Designing a minibinder against a bacterial DUF3060 domain-containing protein

Target sequence: MRTRTTSLIAAAALAASTLLMAPATTAQADERSCRSSLGAITVDNLRVPSGATCTLNGTRVKGTVVVAGGATLRATAVNVVGNVQAEGHRHVQLDRSTVGGSVQLKQGGTATLRSNRVTGDIQLFTNRGTETVSSNRVNGNLQCKENSPAPTGGSNVVQGNKEDQCKRL

Starting binder sequence: MTLTLEFPATITKDELAAELREDAPELPDSVIDIIRRSISFDDLGSHAYAVAGGKRYVARMRREGDIKRLTITITDD

All structures and binding outcomes here were predicted from modelled interfaces, not measured.

Step 1. Swapping the binder's phenylalanine 41 to threonine, aspartate 42 to glutamate and alanine 52 to phenylalanine ranked worse than the start. The model found no reliable placement for this variant. In helix 2, Phe41 had rested against target Gln104, Lys106, Gln123 and Phe125, a surface that a small threonine probably could not cover. The other swaps may also have disturbed Asp42's salt bridge to target Lys145 and Ala52's contact with target Asp30.

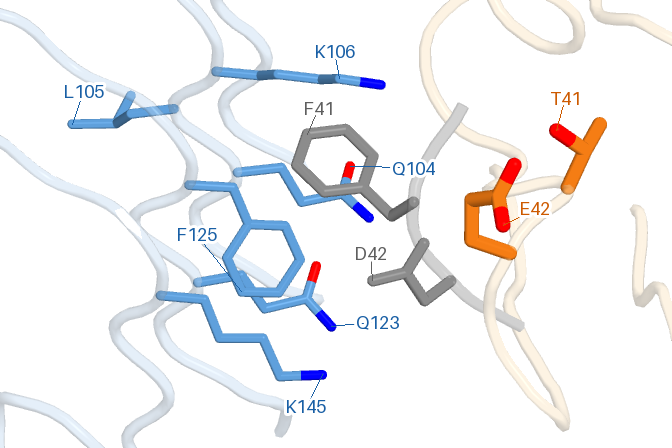
Phenylalanine 41 to threonine and aspartate 42 to glutamate, overlaid on the earlier pose near target Gln104, Lys106, Phe125 and Lys145, with old side chains gray, new ones orange and target residues blue. Only one of the repeated predictions is pictured each time, with dashes for its possible hydrogen bonds; the text follows the consensus of the predictions, so the two can differ.

Step 2. Isoleucine 34 to phenylalanine, serine 38 to glutamine and alanine 50 to phenylalanine together gave a large predicted gain. In helix 2, Phe34 reached target Val66 as well as Thr64, while Gln38 leaned on Val66 in place of serine's hydrogen bond to target Gln85. In strand 2, Phe50 lay against target Asp30 and Asn45, where alanine had made little contact. The binder shifted, giving up two salt bridges and forming one between its Arg37 and target Glu31. The larger side chains plausibly filled empty space, and all three were carried forward.

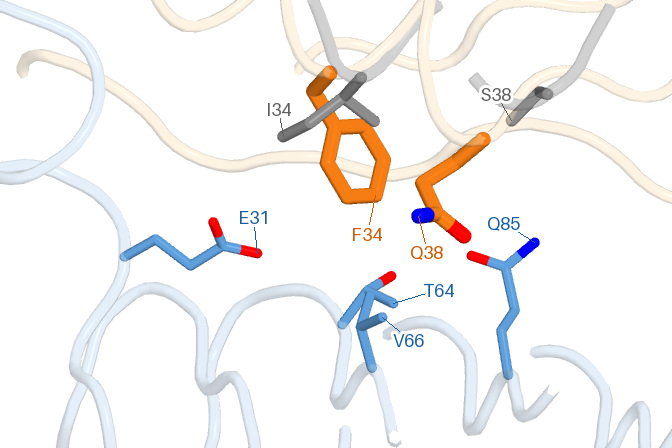
Isoleucine 34 to phenylalanine and serine 38 to glutamine, with the old binder on the new pose, near target Glu31, Thr64, Val66 and Gln85.

Step 3. With glutamate 22 to alanine, arginine 37 to lysine and glycine 53 to valine, predicted binding fell sharply. No dependable pose emerged. Lysine kept the charge but may have lacked the reach for Arg37's salt bridge to target Glu31, and valine may have strained the loop at Gly53. Binder Glu22 had made no lasting target contact.

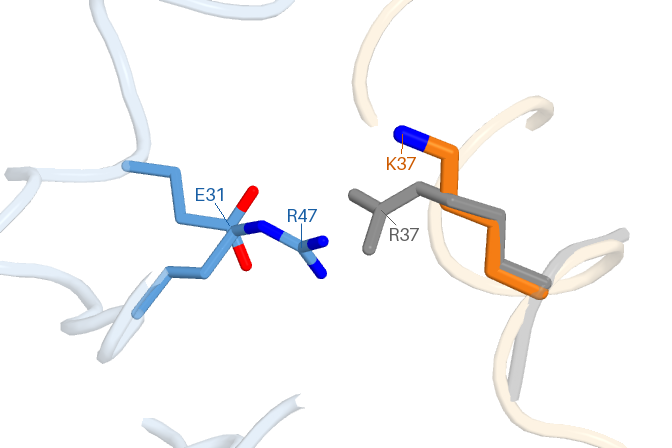
Arginine 37 to lysine, overlaid on the earlier pose beside target Glu31 and Arg47.

Step 4. Alanine 24 to leucine with phenylalanine 50 to tryptophan was computed to be favorable. The larger ring spanned target Glu31, Asn45 and Thr64, while the binder's loop residue 24 stayed out of the interface. As the pose moved, binder Gln38 and Ser40 gained hydrogen bonds to target Gln85 and Glu87, though Phe34 lost its packing. This became the best design so far.

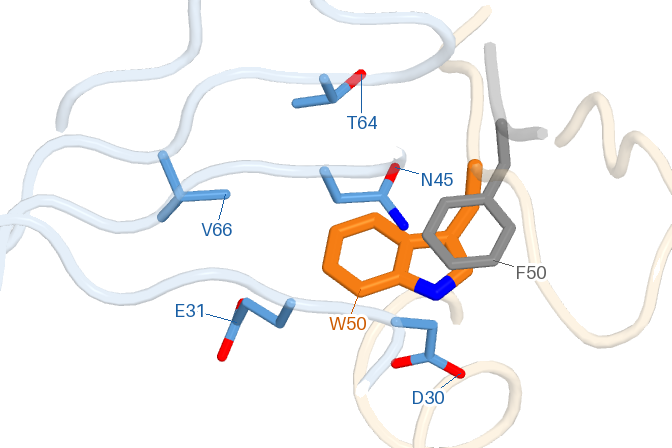
Phenylalanine 50 to tryptophan among target Asp30, Glu31, Asn45 and Thr64.

Step 5. Leucine 24 to alanine, histidine 47 to asparagine and tryptophan 50 to alanine brought a large predicted loss. The model could not settle on a pose. Binder His47 had bonded to target Asn83 through its backbone, which asparagine could also offer, so removing the ring at position 50 seemed the likeliest cause.

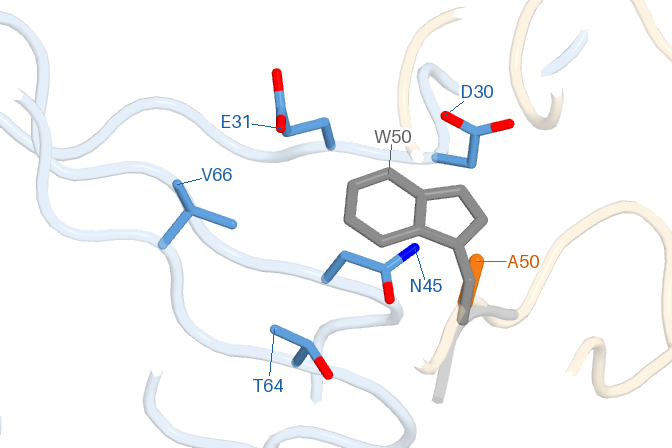
Tryptophan 50 to alanine, overlaid on the earlier pose near target Glu31, Asn45 and Thr64.

Step 6. Tyrosine 49 to lysine, tryptophan 50 to phenylalanine and aspartate 77 to glutamate ranked far worse. In strand 2, Tyr49 had covered target Gly82, Asn83 and Gly101. Glycines have no side chain, so they expose backbone on which a flat ring can lie. Lysine kept the backbone hydrogen bond to target Thr64 but, of those three, covered only Gly82. In the shifted pose, binder Phe50 merely grazed the target, while Glu77 retained the salt bridge to target Lys62.

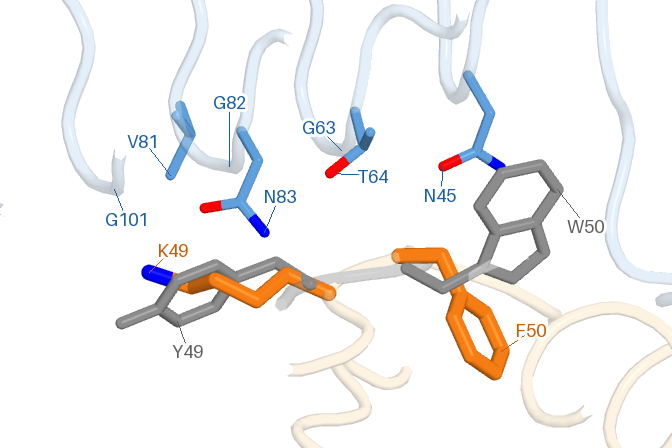
Tyrosine 49 to lysine and tryptophan 50 to phenylalanine near target Asn45, Thr64, Gly82, Asn83 and Gly101.

Step 7. Glutamine 38 to serine plus tyrosine 49 to asparagine left the binder much less likely to bind, by the model. Ser38 still hydrogen-bonded to target Gln85, but Asn49 kept only its backbone bond to target Thr64. The pose moved, and binder Ser40 lost its bonds to target Glu87 and Lys106. Suspicion again fell on the missing tyrosine ring.

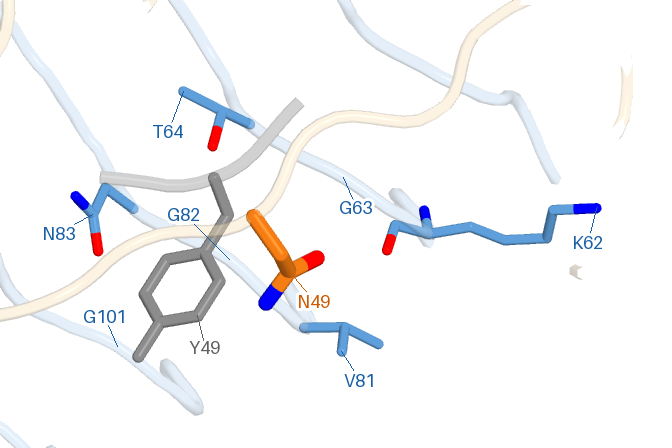
Tyrosine 49 to asparagine beside target Thr64, Gly82, Asn83 and Gly101.

Step 8. Phenylalanine 41 to tyrosine, alanine 48 to tyrosine and tryptophan 50 to histidine were computed to be strongly unfavorable. Tyr41 lost touch with target Ala86, and the smaller, more polar His50 held target Asn45 but not Glu31 or Thr64. Tyr48 added packing on target Asn83 and a hydrogen bond to Gln104, which apparently did not compensate. The binder also shifted, breaking a salt bridge from its Asp43 to target Lys106.

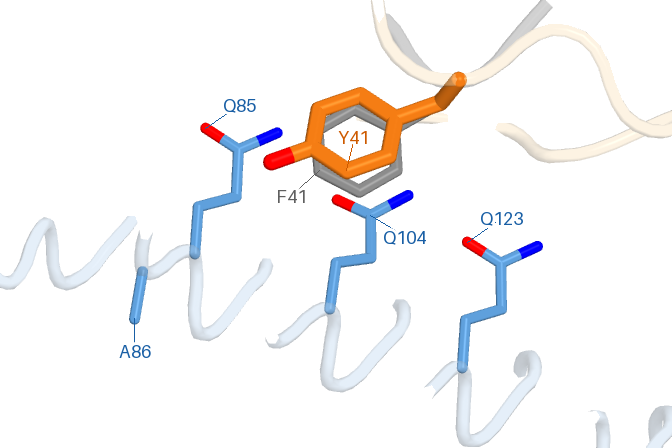
Phenylalanine 41 to tyrosine, with the old binder on the new pose, near target Gln85, Ala86 and Gln104.

Step 9. Predicted binding was greatly reduced by leucine 3 to arginine, glutamate 19 to leucine and serine 40 to valine. Lacking a hydroxyl, Val40 could only rest against target Glu87, where serine had made a hydrogen bond. Binder Ser46 also lost its bond to target Asp121. The other two swaps lay outside the interface, though they might have affected the fold.

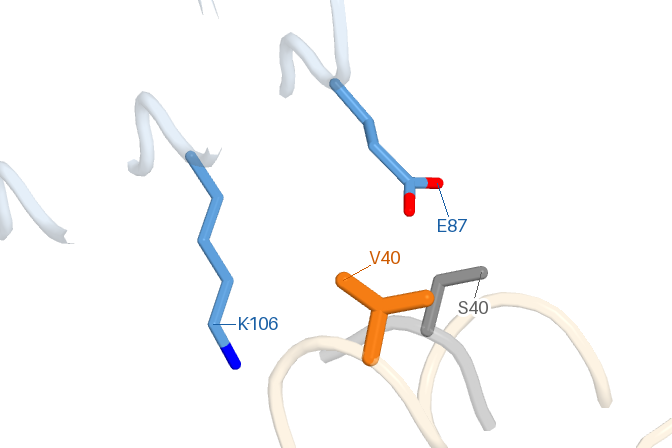
Serine 40 to valine beside target Glu87 and Lys106.

Step 10. Glutamate 6 to tyrosine, aspartate 23 to serine, arginine 37 to histidine and tyrosine 49 to glutamate ranked far below the best design so far. No trustworthy pose was found. Binder positions 6 and 23 had made no stable target contacts, so the likelier causes were losing Arg37, which had leaned on target Val66, and putting a charge where Tyr49 had covered the target's glycines.

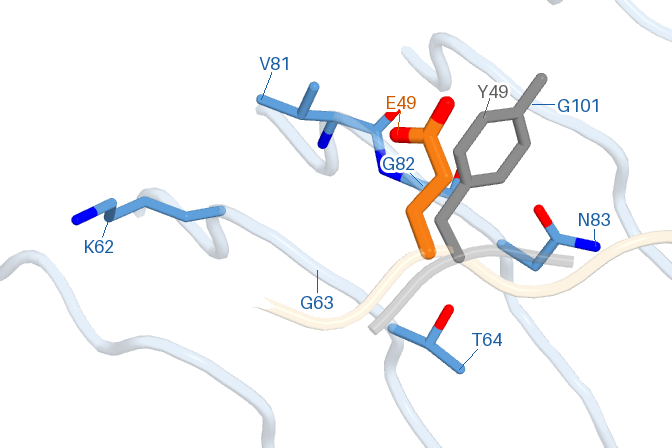
Tyrosine 49 to glutamate, overlaid on the earlier pose near target Thr64, Gly82, Asn83 and Gly101.

Step 11. Aspartate 42 to methionine, tryptophan 50 to phenylalanine and alanine 52 to serine improved predicted binding. Ser52 turned simple contact with target Asp30 into a hydrogen bond, a good use of a hydroxyl beside a carboxylate. Phe50 fitted against target Asp30, Glu31 and Asn45, suggesting that its poor contact in step 6 had depended on the accompanying swaps. Binder Arg37 regained its salt bridge to target Glu31, Ser40 lost two hydrogen bonds, and Met42 made no lasting contact. All three swaps were kept.

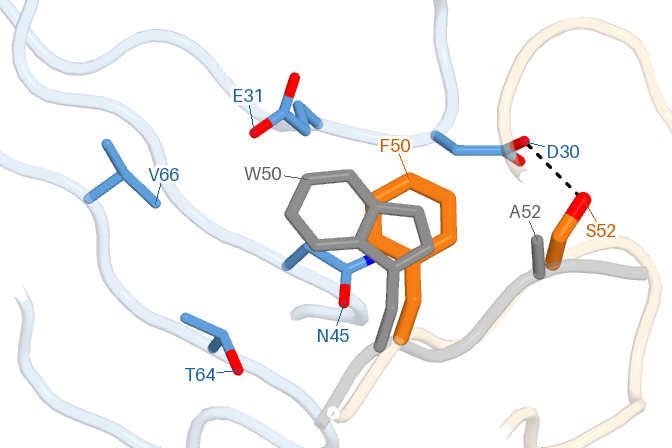
Tryptophan 50 to phenylalanine and alanine 52 to serine near target Asp30, Glu31 and Asn45.

Step 12. A large predicted loss followed phenylalanine 41 to glutamine, phenylalanine 50 to isoleucine and serine 52 to alanine. The variant could not be placed reliably. It lacked the ring that had lain on target Gln85, Gln104 and Lys106, the ring beside target Asn45 and the hydroxyl bonded to target Asp30, and their shares of the loss could not be separated.

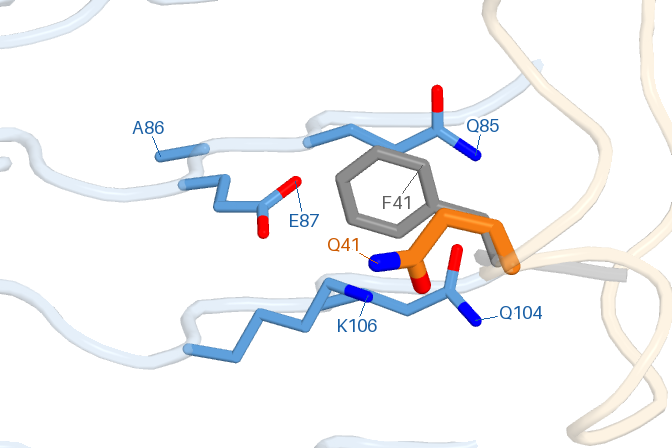
Phenylalanine 41 to glutamine, overlaid on the earlier pose near target Gln85, Gln104 and Lys106.

Step 13. Phenylalanine 50 to valine with aspartate 77 to asparagine ranked much worse. Valine only brushed target Asn45 and no longer reached Asp30 or Glu31, suggesting that greasiness without size was insufficient. At the binder's C-terminus, neutral Asn77 removed a like-charge encounter with target Asp44 but also gave up the salt bridge to target Lys62.

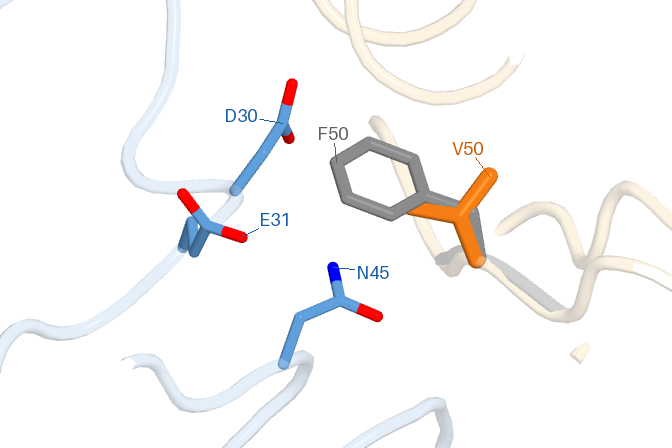
Phenylalanine 50 to valine beside target Asp30, Glu31 and Asn45.

Step 14. Leucine 24 to alanine, valine 31 to leucine, alanine 48 to valine and threonine 73 to glutamate made the binder more likely to bind, by the model. None of the new residues held a lasting target contact, so direct contacts did not explain the gain. Elsewhere, binder Phe34 gained packing on target Glu31 and Val66, and Tyr49 on target Gly101, perhaps through subtle adjustments within the binder. This became the best design so far.

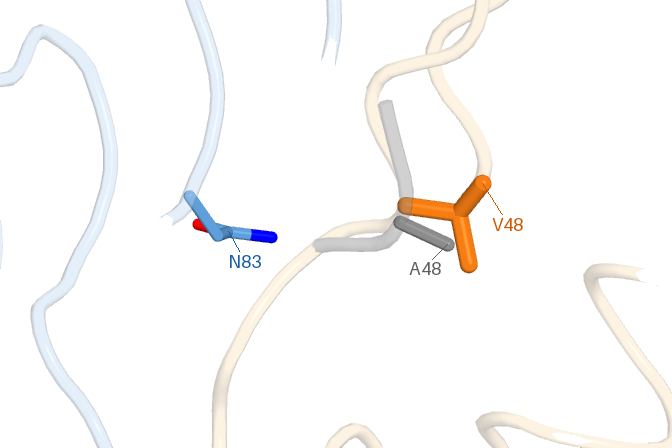
Alanine 48 to valine near target Asn83.

Step 15. Serine 40 to proline and tyrosine 49 to lysine were computed to be highly unfavorable. Proline lost serine's hydrogen bond to target Lys106 and may have distorted helix 2, since binder Phe41 and Leu44 lost backbone bonds to target Gln104 and Gln123. Lys49 reached target Gly82 and Asn83 but not Gly101.

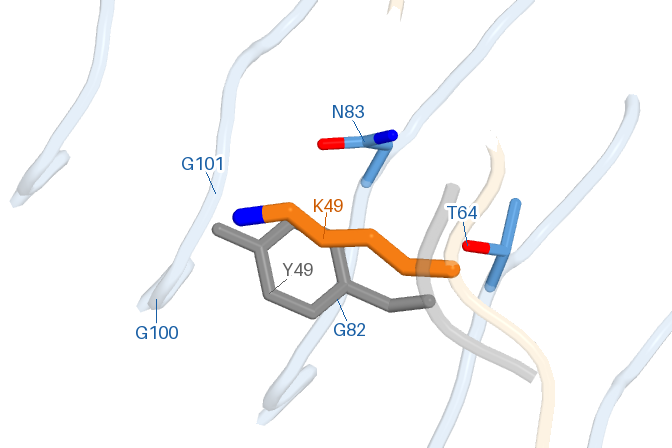
Tyrosine 49 to lysine near target Thr64, Gly82, Asn83 and Gly101.

Step 16. With tyrosine 49 to asparagine and valine 51 to serine, predicted binding dropped steeply. Ser51 preserved valine's contacts with target Asp44, Asn45 and Lys62 and added a hydrogen bond to Asp44. Asn49, however, lost target Asn83 and Gly101, making it the more probable cause.

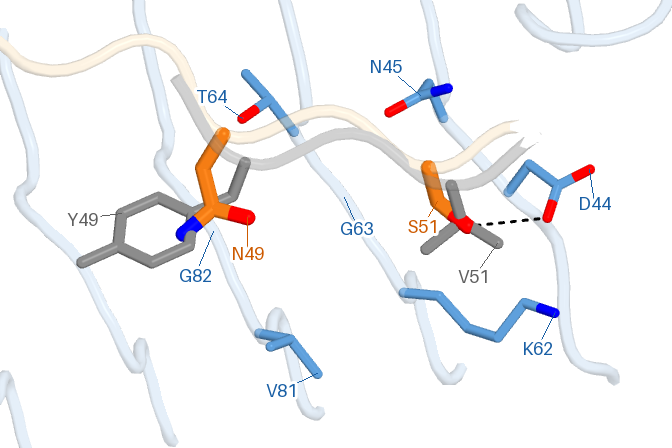
Tyrosine 49 to asparagine and valine 51 to serine near target Asp44, Asn45, Lys62 and Gly82.

Step 17. Leucine 44 to phenylalanine, tyrosine 49 to isoleucine, serine 52 to glycine and arginine 56 to histidine gave a large predicted loss. Ile49, although hydrophobic, also missed target Asn83 and Gly101. In the shifted pose, binder Phe44 touched target Lys106 and Phe125 but lost the backbone bond to Gln123. Gly52 gave up the hydrogen bond to target Asp30, and His56 the one to target Lys62's backbone. Any of these could have contributed.

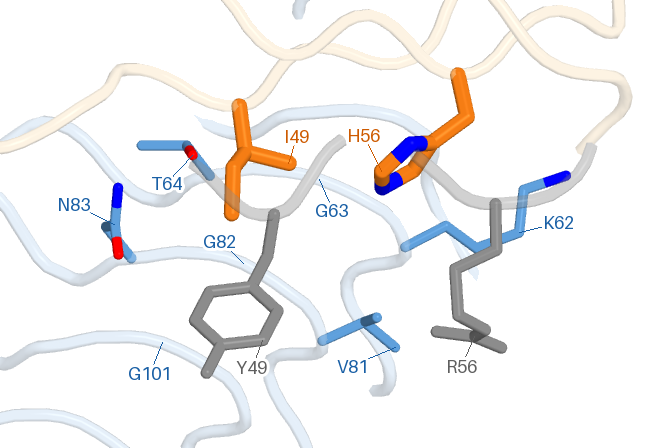
Tyrosine 49 to isoleucine and arginine 56 to histidine near target Lys62, Gly82, Asn83 and Gly101.

The design from step 14 was the overall best, ranking far above the start with a confidently predicted interface. It carried Leu31, Phe34, Gln38, Met42, Val48, Phe50, Ser52 and Glu73.

Final binder sequence: MTLTLEFPATITKDELAAELREDAPELPDSLIDFIRRQISFMDLGSHVYFVSGGKRYVARMRREGDIKRLTIEITDD

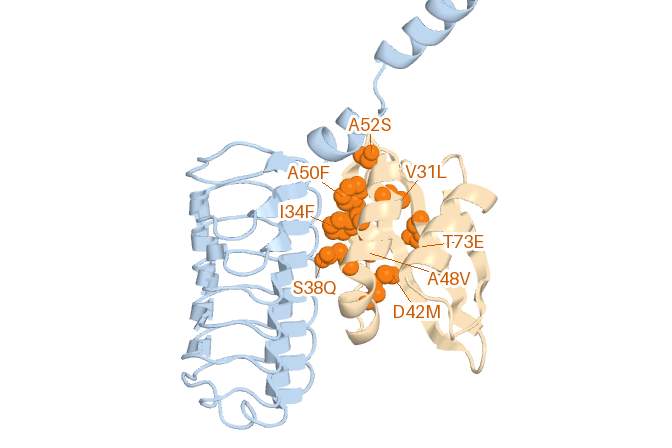
The final complex, with the target pale blue, the binder pale orange and side chains that differ from the start as orange spheres.

For this target, the predictions favor a binder that lays aromatic rings on the surface from both strand 2 and helix 2, although every swap was tested alongside others. The strand is anchored by backbone hydrogen bonds from binder positions 47, 49 and 51 to target Asn83, Thr64 and Asn45. Position 49 is best served by tyrosine over target Gly82, Asn83 and Gly101, and position 50 by phenylalanine or tryptophan beside target Glu31 and Asn45. On the helix, the model prefers Phe41 against target Gln85, Ala86, Gln104 and Lys106, and the best design also places Phe34 on target Thr64 and Val66.

Around these rings, the predictions favor polar partners: binder Ser52 for target Asp30, Ser40 for target Lys106, Arg37 for target Glu31 and Asp77 for target Lys62. They argue against replacing Tyr49 or Phe41, shrinking position 50 below phenylalanine, and putting valine or proline at position 40. Variants that added a hydrogen bond while giving up ring coverage at position 49 or 50 still ranked far worse.